# Nanobody swaps against a bacterial 4-vinyl reductase (4VR) domain

The nanobody covered a largely helical face of a bacterial 4VR domain-containing protein. Methionines and small residues lay at one end of this face, with a glutamine near the middle and a cluster of long, charged side chains to one side. All structures, and every gain or loss described here, are computational estimates rather than measurements.

Target sequence: MADPRDMILGEIQVAASKAMGSSAGAMMRQAGLKASHKIWPELPAGLSVEEAGKIMREGISGIKGFGSFSACEEDGLVKIAFSDCYFASLSADSGQPCGQQPICYFGFGLVEETLARLTGKRTKVELISRDEANGVCHETATPR

Starting nanobody: EVQLVESGGGLVQAGGSLRLSCVASGITSDYDVMAWYRQPPGNERDWVATIDRYDTYYADSVKGRFTVSRDNAKNTLYLQMNSLEPEDTATYYCWDFDDNIWGQGTLVTVSS

Co-folded model of the target and the binder:
Amino acid sequence: MADPRDMILGEIQVAASKAMGSSAGAMMRQAGLKASHKIWPELPAGLSVEEAGKIMREGISGIKGFGSFSACEEDGLVKIAFSDCYFASLSADSGQPCGQQPICYFGFGLVEETLARLTGKRTKVELISRDEANGVCHETATPR
Amino acid sequence: EVQLVESGGGLVQAGGSLRLSCVASGITSDYDVMAWYRQPPGNERDWVATIDRYDTYYADSVKGRFTVSRDNAKNTLYLQMNSLEPEDTATYYCWDFDDNIWGQGTLVTVSS
């Protein structure tokens, strides 16, 4: 039997897609941006990506069942791994692959805003690939 | 409080162009998700285009013909409409998702 919260989120995602078409992700990204400030009312600034990644990993792990986050900088590129994502269970209901659902943009917006607050740099988070076997979304954050 | 005022609507012949403006007054975020919707006569309001911080999004029926943009210095959202067709006839509304505020609408009529 599905968790009632998962069912509710799935139906909200469907309703958003009907109302906004392909732009439902824009709504979700903005919601994620706002959630950054609710999860972390205060954050230090001027950190490296690695320092920011540690803070974000610790904060996200404190949200039961949300998932696991890591970030590092390789060859001047911020690489992100998000595993065991709470939203993975919603893919069948949305009709879209895991990692590509509108609700995934909530995570993108959360990461984008939190990185900006910690490092001072605005970035756009994009999905690069999904490792289905290990349940990991590989993403990048690119300066914007 | 935020108020949205659309302008730029009017009568245009098929194949023509119009540029709609939506001016926001009051305090808004430069990063608000904003959108254009349209309501054809006797029909429900349909989504047209959306802009967020990084991307623009378009309904299939307008893709390639319409362009949404904004000028944050002027607190103005734009919709450039090219290659207009009679089916584009509608009242066009500006919407700010973050504040859930709609403008009053501006009528666009495309004649054959």

Numbering is sequential along each chain, not by an antibody scheme. Each step was made on, and compared with, the template, meaning the best design up to that point.

## Tyr54 to Trp

Swapping Tyr54 to Trp in CDR2 was a predicted improvement and gave the new template. Tyrosine had packed against the target's Arg29, Glu112, Lys124 and Arg144. Tryptophan kept these contacts, added packing on Thr123, and traded a hydrogen bond to that residue's backbone for one to Glu112. Its broader ring probably suited the long side chains, outweighing the salt bridges to Arg29 that the binder's Asp52 and Asp55 lost.

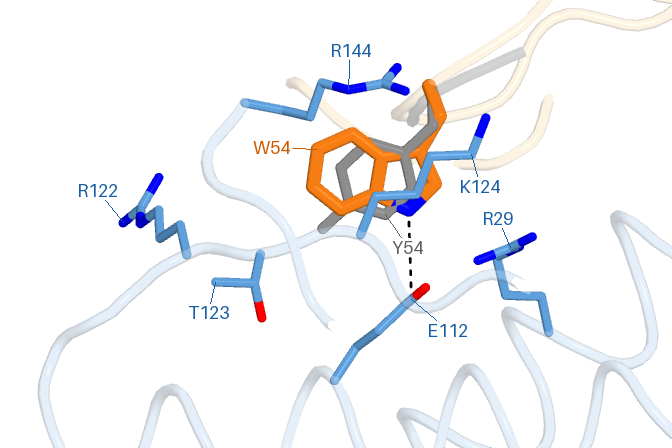
Tyr54 to Trp near the target's Arg29, Glu112, Lys124 and Arg144, with the old side chain gray, the new one orange and target residues blue. Dashes in these pictures mark polar contacts in a single prediction; a bond that most other predictions lack is treated as absent in the text.

## Arg53 to Lys, Trp54 to Leu, Asp55 to Thr

The computed verdict on these CDR2 swaps was strongly unfavorable, and no reliable pose emerged. They removed both the large ring and Asp55's salt bridge to the target's Lys124, but the individual costs could not be separated.

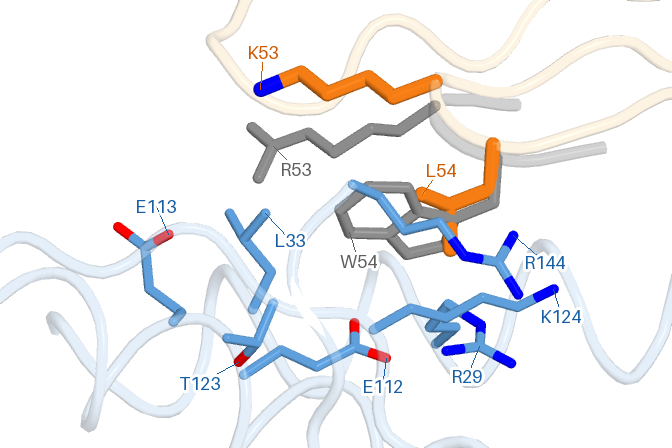
Trp54 to Leu and Arg53 to Lys, laid onto the template's pose near the target's Arg29, Glu112 and Lys124.

## Asp98 to Leu

Predicted binding deteriorated after Asp98 to Leu in CDR3. Aspartate had hydrogen-bonded to the target's Gln30 and formed a salt bridge with Lys34. Leucine could make neither bond and only rested against Lys34.

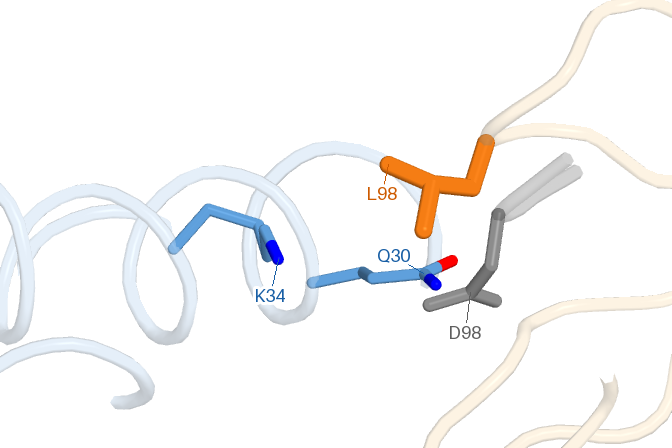
Asp98 to Leu beside the target's Gln30 and Lys34.

## Asp55 to Tyr

Asp55 to Tyr reduced modelled engagement relative to the template. A hydrogen bond and packing replaced this CDR2 residue's salt bridge to the target's Lys124, suggesting that the lysine was better served by an opposite charge.

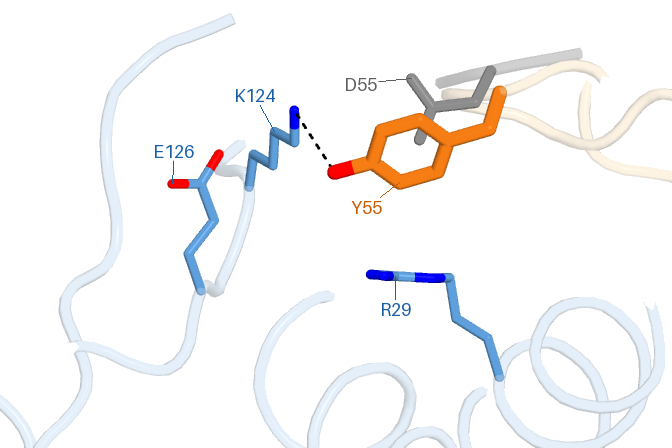
Asp55 to Tyr near the target's Arg29, Lys124 and Glu126.

## Asp98 to Phe

With Asp98 to Phe, predicted binding suffered. Like leucine, the ring lay against the target's Lys34 and gave up both the salt bridge and the Gln30 hydrogen bond. Extra hydrophobic bulk apparently could not replace them.

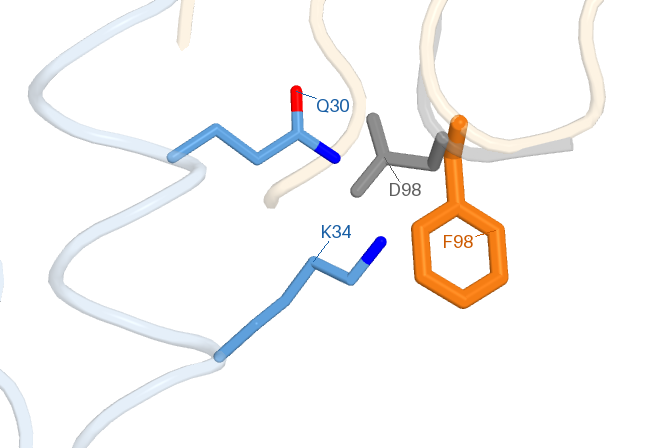
Asp98 to Phe beside the target's Gln30 and Lys34.

## Arg53 to Asp, Phe97 to Gly, Asp98 to Glu

These swaps sent expected binding sharply downward, leaving no dependable pose. Glutamate preserved the charge at 98, but glycine removed the CDR3 ring that had covered the target's Met27 and Gln30. That was one plausible cause, though no swap was isolated.

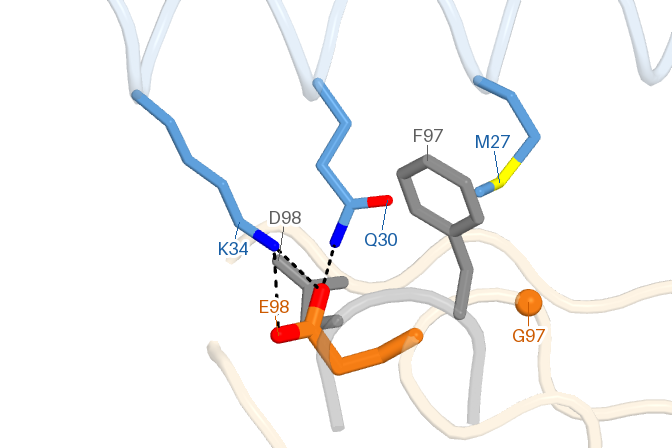
Asp98 to Glu and Phe97 to Gly near the target's Met27, Gln30 and Lys34.

## Thr50 to Leu

Thr50 to Leu in CDR2 was a predicted setback. Leucine reached the target's Met27 but lost threonine's hydrogen bond to Ser23, while the binder's framework Trp47 came away from Met20 and Gly21. The spot seemed to suit a small hydroxyl side chain.

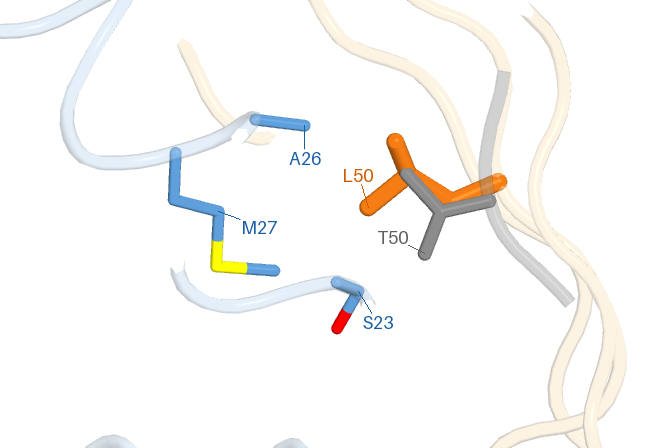
Thr50 to Leu beside the target's Ser23, Ala26 and Met27.

## Arg53 to Trp, Trp54 to Tyr, Asp99 to Pro

The modelled verdict on this trio was heavily unfavorable. Trp53 and Tyr54 both met the target's Arg122, but position 54 lost its Glu112 hydrogen bond and its packing on Thr123 and Arg144. Position 99 had no lasting contact before or after. Its neighbor Asp98 let go of Gln30, possibly because proline constrained CDR3.

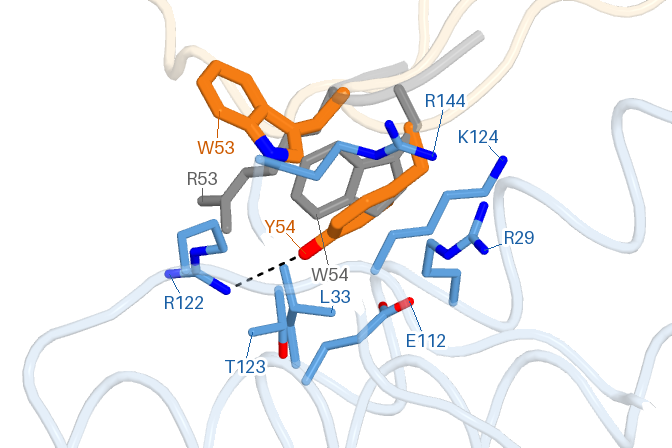
Trp54 to Tyr and Arg53 to Trp near the target's Arg29, Glu112, Arg122 and Lys124.

## Trp54 to Asp

Computed binding deteriorated greatly after Trp54 to Asp. All the ring's contacts gave way to a salt bridge with the target's Arg144, and the binder's Asp98 lost hold of Gln30. Although this patch was mostly positive, it appeared to need broad packing more than an opposite charge.

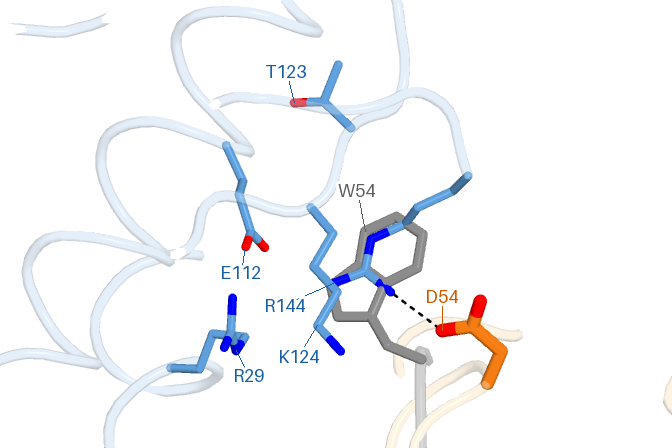
Trp54 to Asp among the target's Arg29, Glu112, Lys124 and Arg144.

## Thr50 to His, Trp54 to Asp

This pair left predicted engagement far below the template's, with no trustworthy pose. Asp54 had already been costly alone, so the effect of putting histidine beside the target's Ser23 remained unclear.

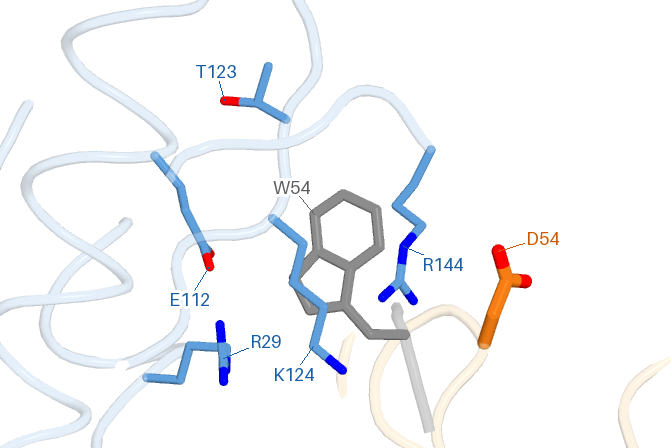
Trp54 to Asp, laid onto the template's pose near the target's Arg29, Glu112 and Arg144.

## Val33 to Ser, Tyr57 to Asp, Trp95 to Phe

Modelled binding suffered badly with these swaps, and the pose became uncertain. In the template, Val33 had packed against the target's Gln30, Tyr57 against Ser22 and Ala26, and Trp95 against Met27. Shrinking a side chain in every CDR probably removed too much contact surface.

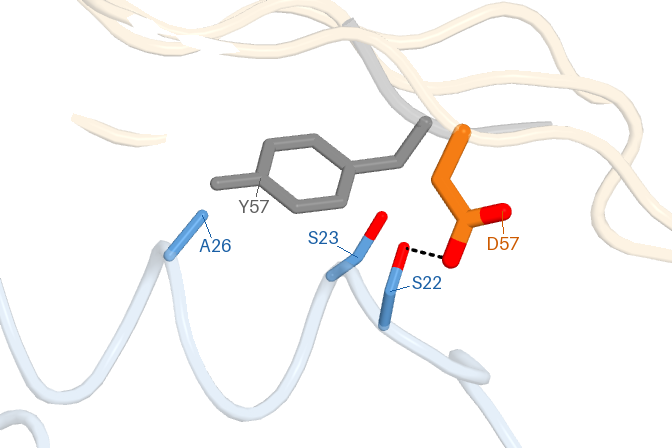
Tyr57 to Asp beside the target's Ser22, Ser23 and Ala26.

## Tyr31 to Leu, Arg53 to Gln, Phe97 to Ser

These swaps moved predicted binding upward, and the variant became the template. In CDR1, Tyr31 had only grazed the target, whereas leucine settled against the target's Leu33 and Arg122. Gln53 stayed peripheral but removed a positive charge near Arg122, which may have helped. Ser97 kept contact with Met27 and hydrogen-bonded to Gln30, while the binder's Asp98 lost its bond to that glutamine. No single swap could be credited.

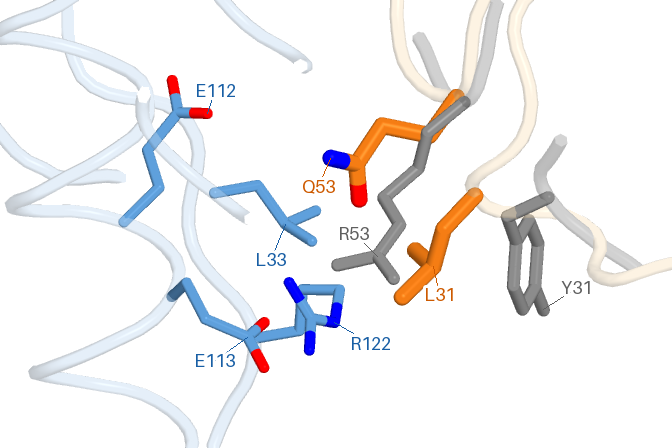
Tyr31 to Leu and Arg53 to Gln near the target's Leu33, Glu112 and Arg122.

## Tyr57 to Gln, Ser97 to Ile

This pair was a large predicted setback and yielded no credible pose. It removed the ring lying on the target's Ser23 and Ala26, along with the hydroxyl bonded to Gln30. Either loss could have mattered.

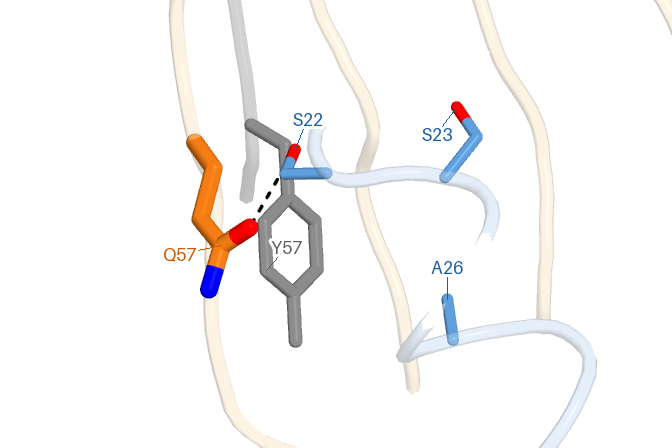
Tyr57 to Gln beside the target's Ser22, Ser23 and Ala26.

## Val33 to Leu, Ser97 to Phe

The computed verdict on these swaps was favorable, and both passed into the template. The binder's Leu33 touched the target's Ala26, Met27 and Gln30, as valine had, perhaps filling the space better. Phe97 again covered Met27 and Gln30. Although serine's hydrogen bond was gone, the binder's Asp98 and the backbone of its Leu31 now both bonded to Gln30. The gain belonged to the pair.

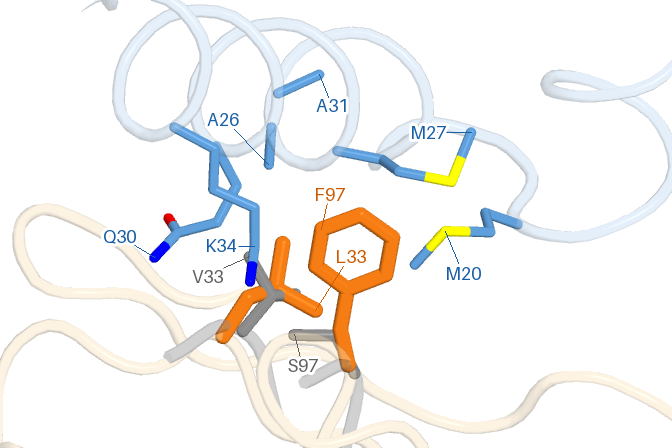
Val33 to Leu and Ser97 to Phe near the target's Ala26, Met27 and Gln30.

## Leu33 to Met, Phe97 to Asp

Expected binding deteriorated steeply after these swaps. Methionine kept leucine's contacts and reached the target's Met20, but Asp97 left Met27 and only brushed Gln30 and Lys34. The binder's Leu31 and Asp98 lost their hydrogen bonds to Gln30, though Gln53 gained one. Replacing the ring with a charge seemed the likelier cause.

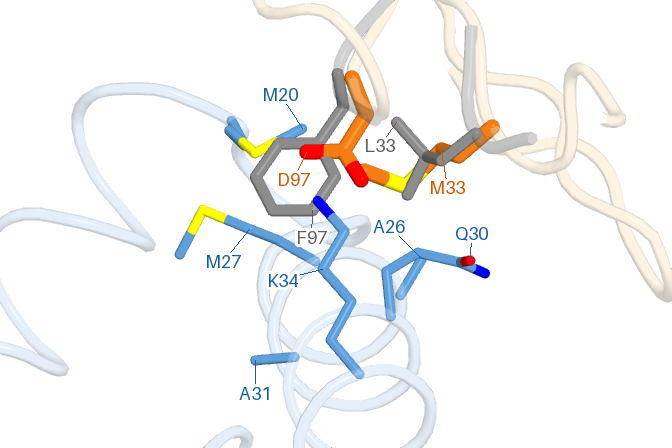
Leu33 to Met and Phe97 to Asp near the target's Met20, Met27, Gln30 and Lys34.

## Thr28 to Ile, Trp54 to Tyr, Tyr57 to Phe

These swaps lowered modelled engagement relative to the template. Position 28 made no stable contact either way, and Phe57 kept tyrosine's packing while adding the target's Ser22. Tyr54 hydrogen-bonded to Glu112 and the Thr123 backbone but no longer packed on Arg122 or Thr123. That fitted the earlier preference for tryptophan, without isolating it.

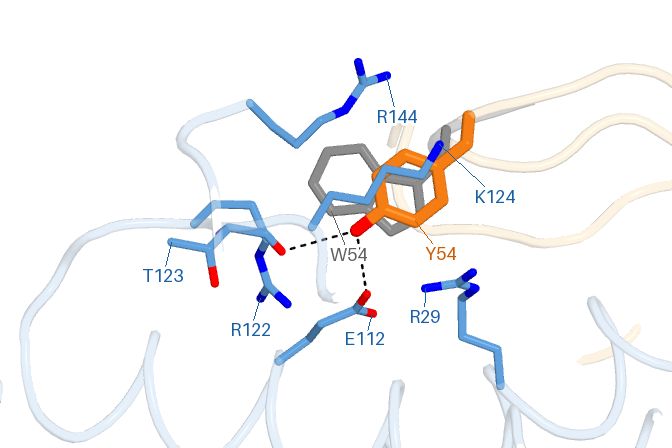
Trp54 to Tyr among the target's Arg29, Glu112, Arg122 and Lys124.

## The resulting design

The best design came from the step that paired Val33 to Leu with Ser97 to Phe. It carried Leu31, Leu33, Gln53 and Trp54, with position 97 back at its original phenylalanine. Its interface was modelled with confidence, and its predicted binding was far better than the start's.

Final nanobody: EVQLVESGGGLVQAGGSLRLSCVASGITSDLDLMAWYRQPPGNERDWVATIDQWDTYYADSVKGRFTVSRDNAKNTLYLQMNSLEPEDTATYYCWDFDDNIWGQGTLVTVSS

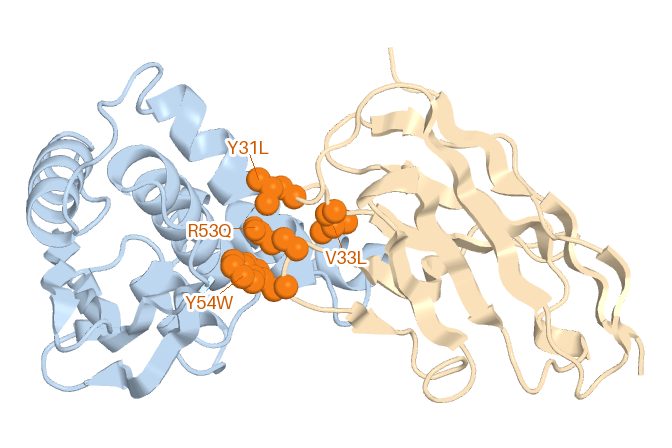
The whole final complex, with the target pale blue, the binder pale orange and side chains that differ from the start as orange spheres.

## What this target wants from a binder

The predictions favored tryptophan at binder position 54, spread across the target's charged cluster and hydrogen-bonded to Glu112. They also favored aspartates at 55 and 98, paired with the target's Lys124 and Lys34, and a small hydroxyl side chain at 50 for Ser23.

With less direct support, they favored nonpolar cover for the target's helical face: Leu33 and Phe97 over Met27 and Gln30, a ring at 57 over Ala26, and Trp47 and Trp95 against Met20. Leu31 and neutral Gln53 were favored only as part of a group.

The predictions argued against shrinking Trp54, exchanging the lysine salt bridges for packing, or putting leucine at 50. Variants that lost the ring at 57 or placed glycine or aspartate at 97 also fared poorly, though always alongside other swaps.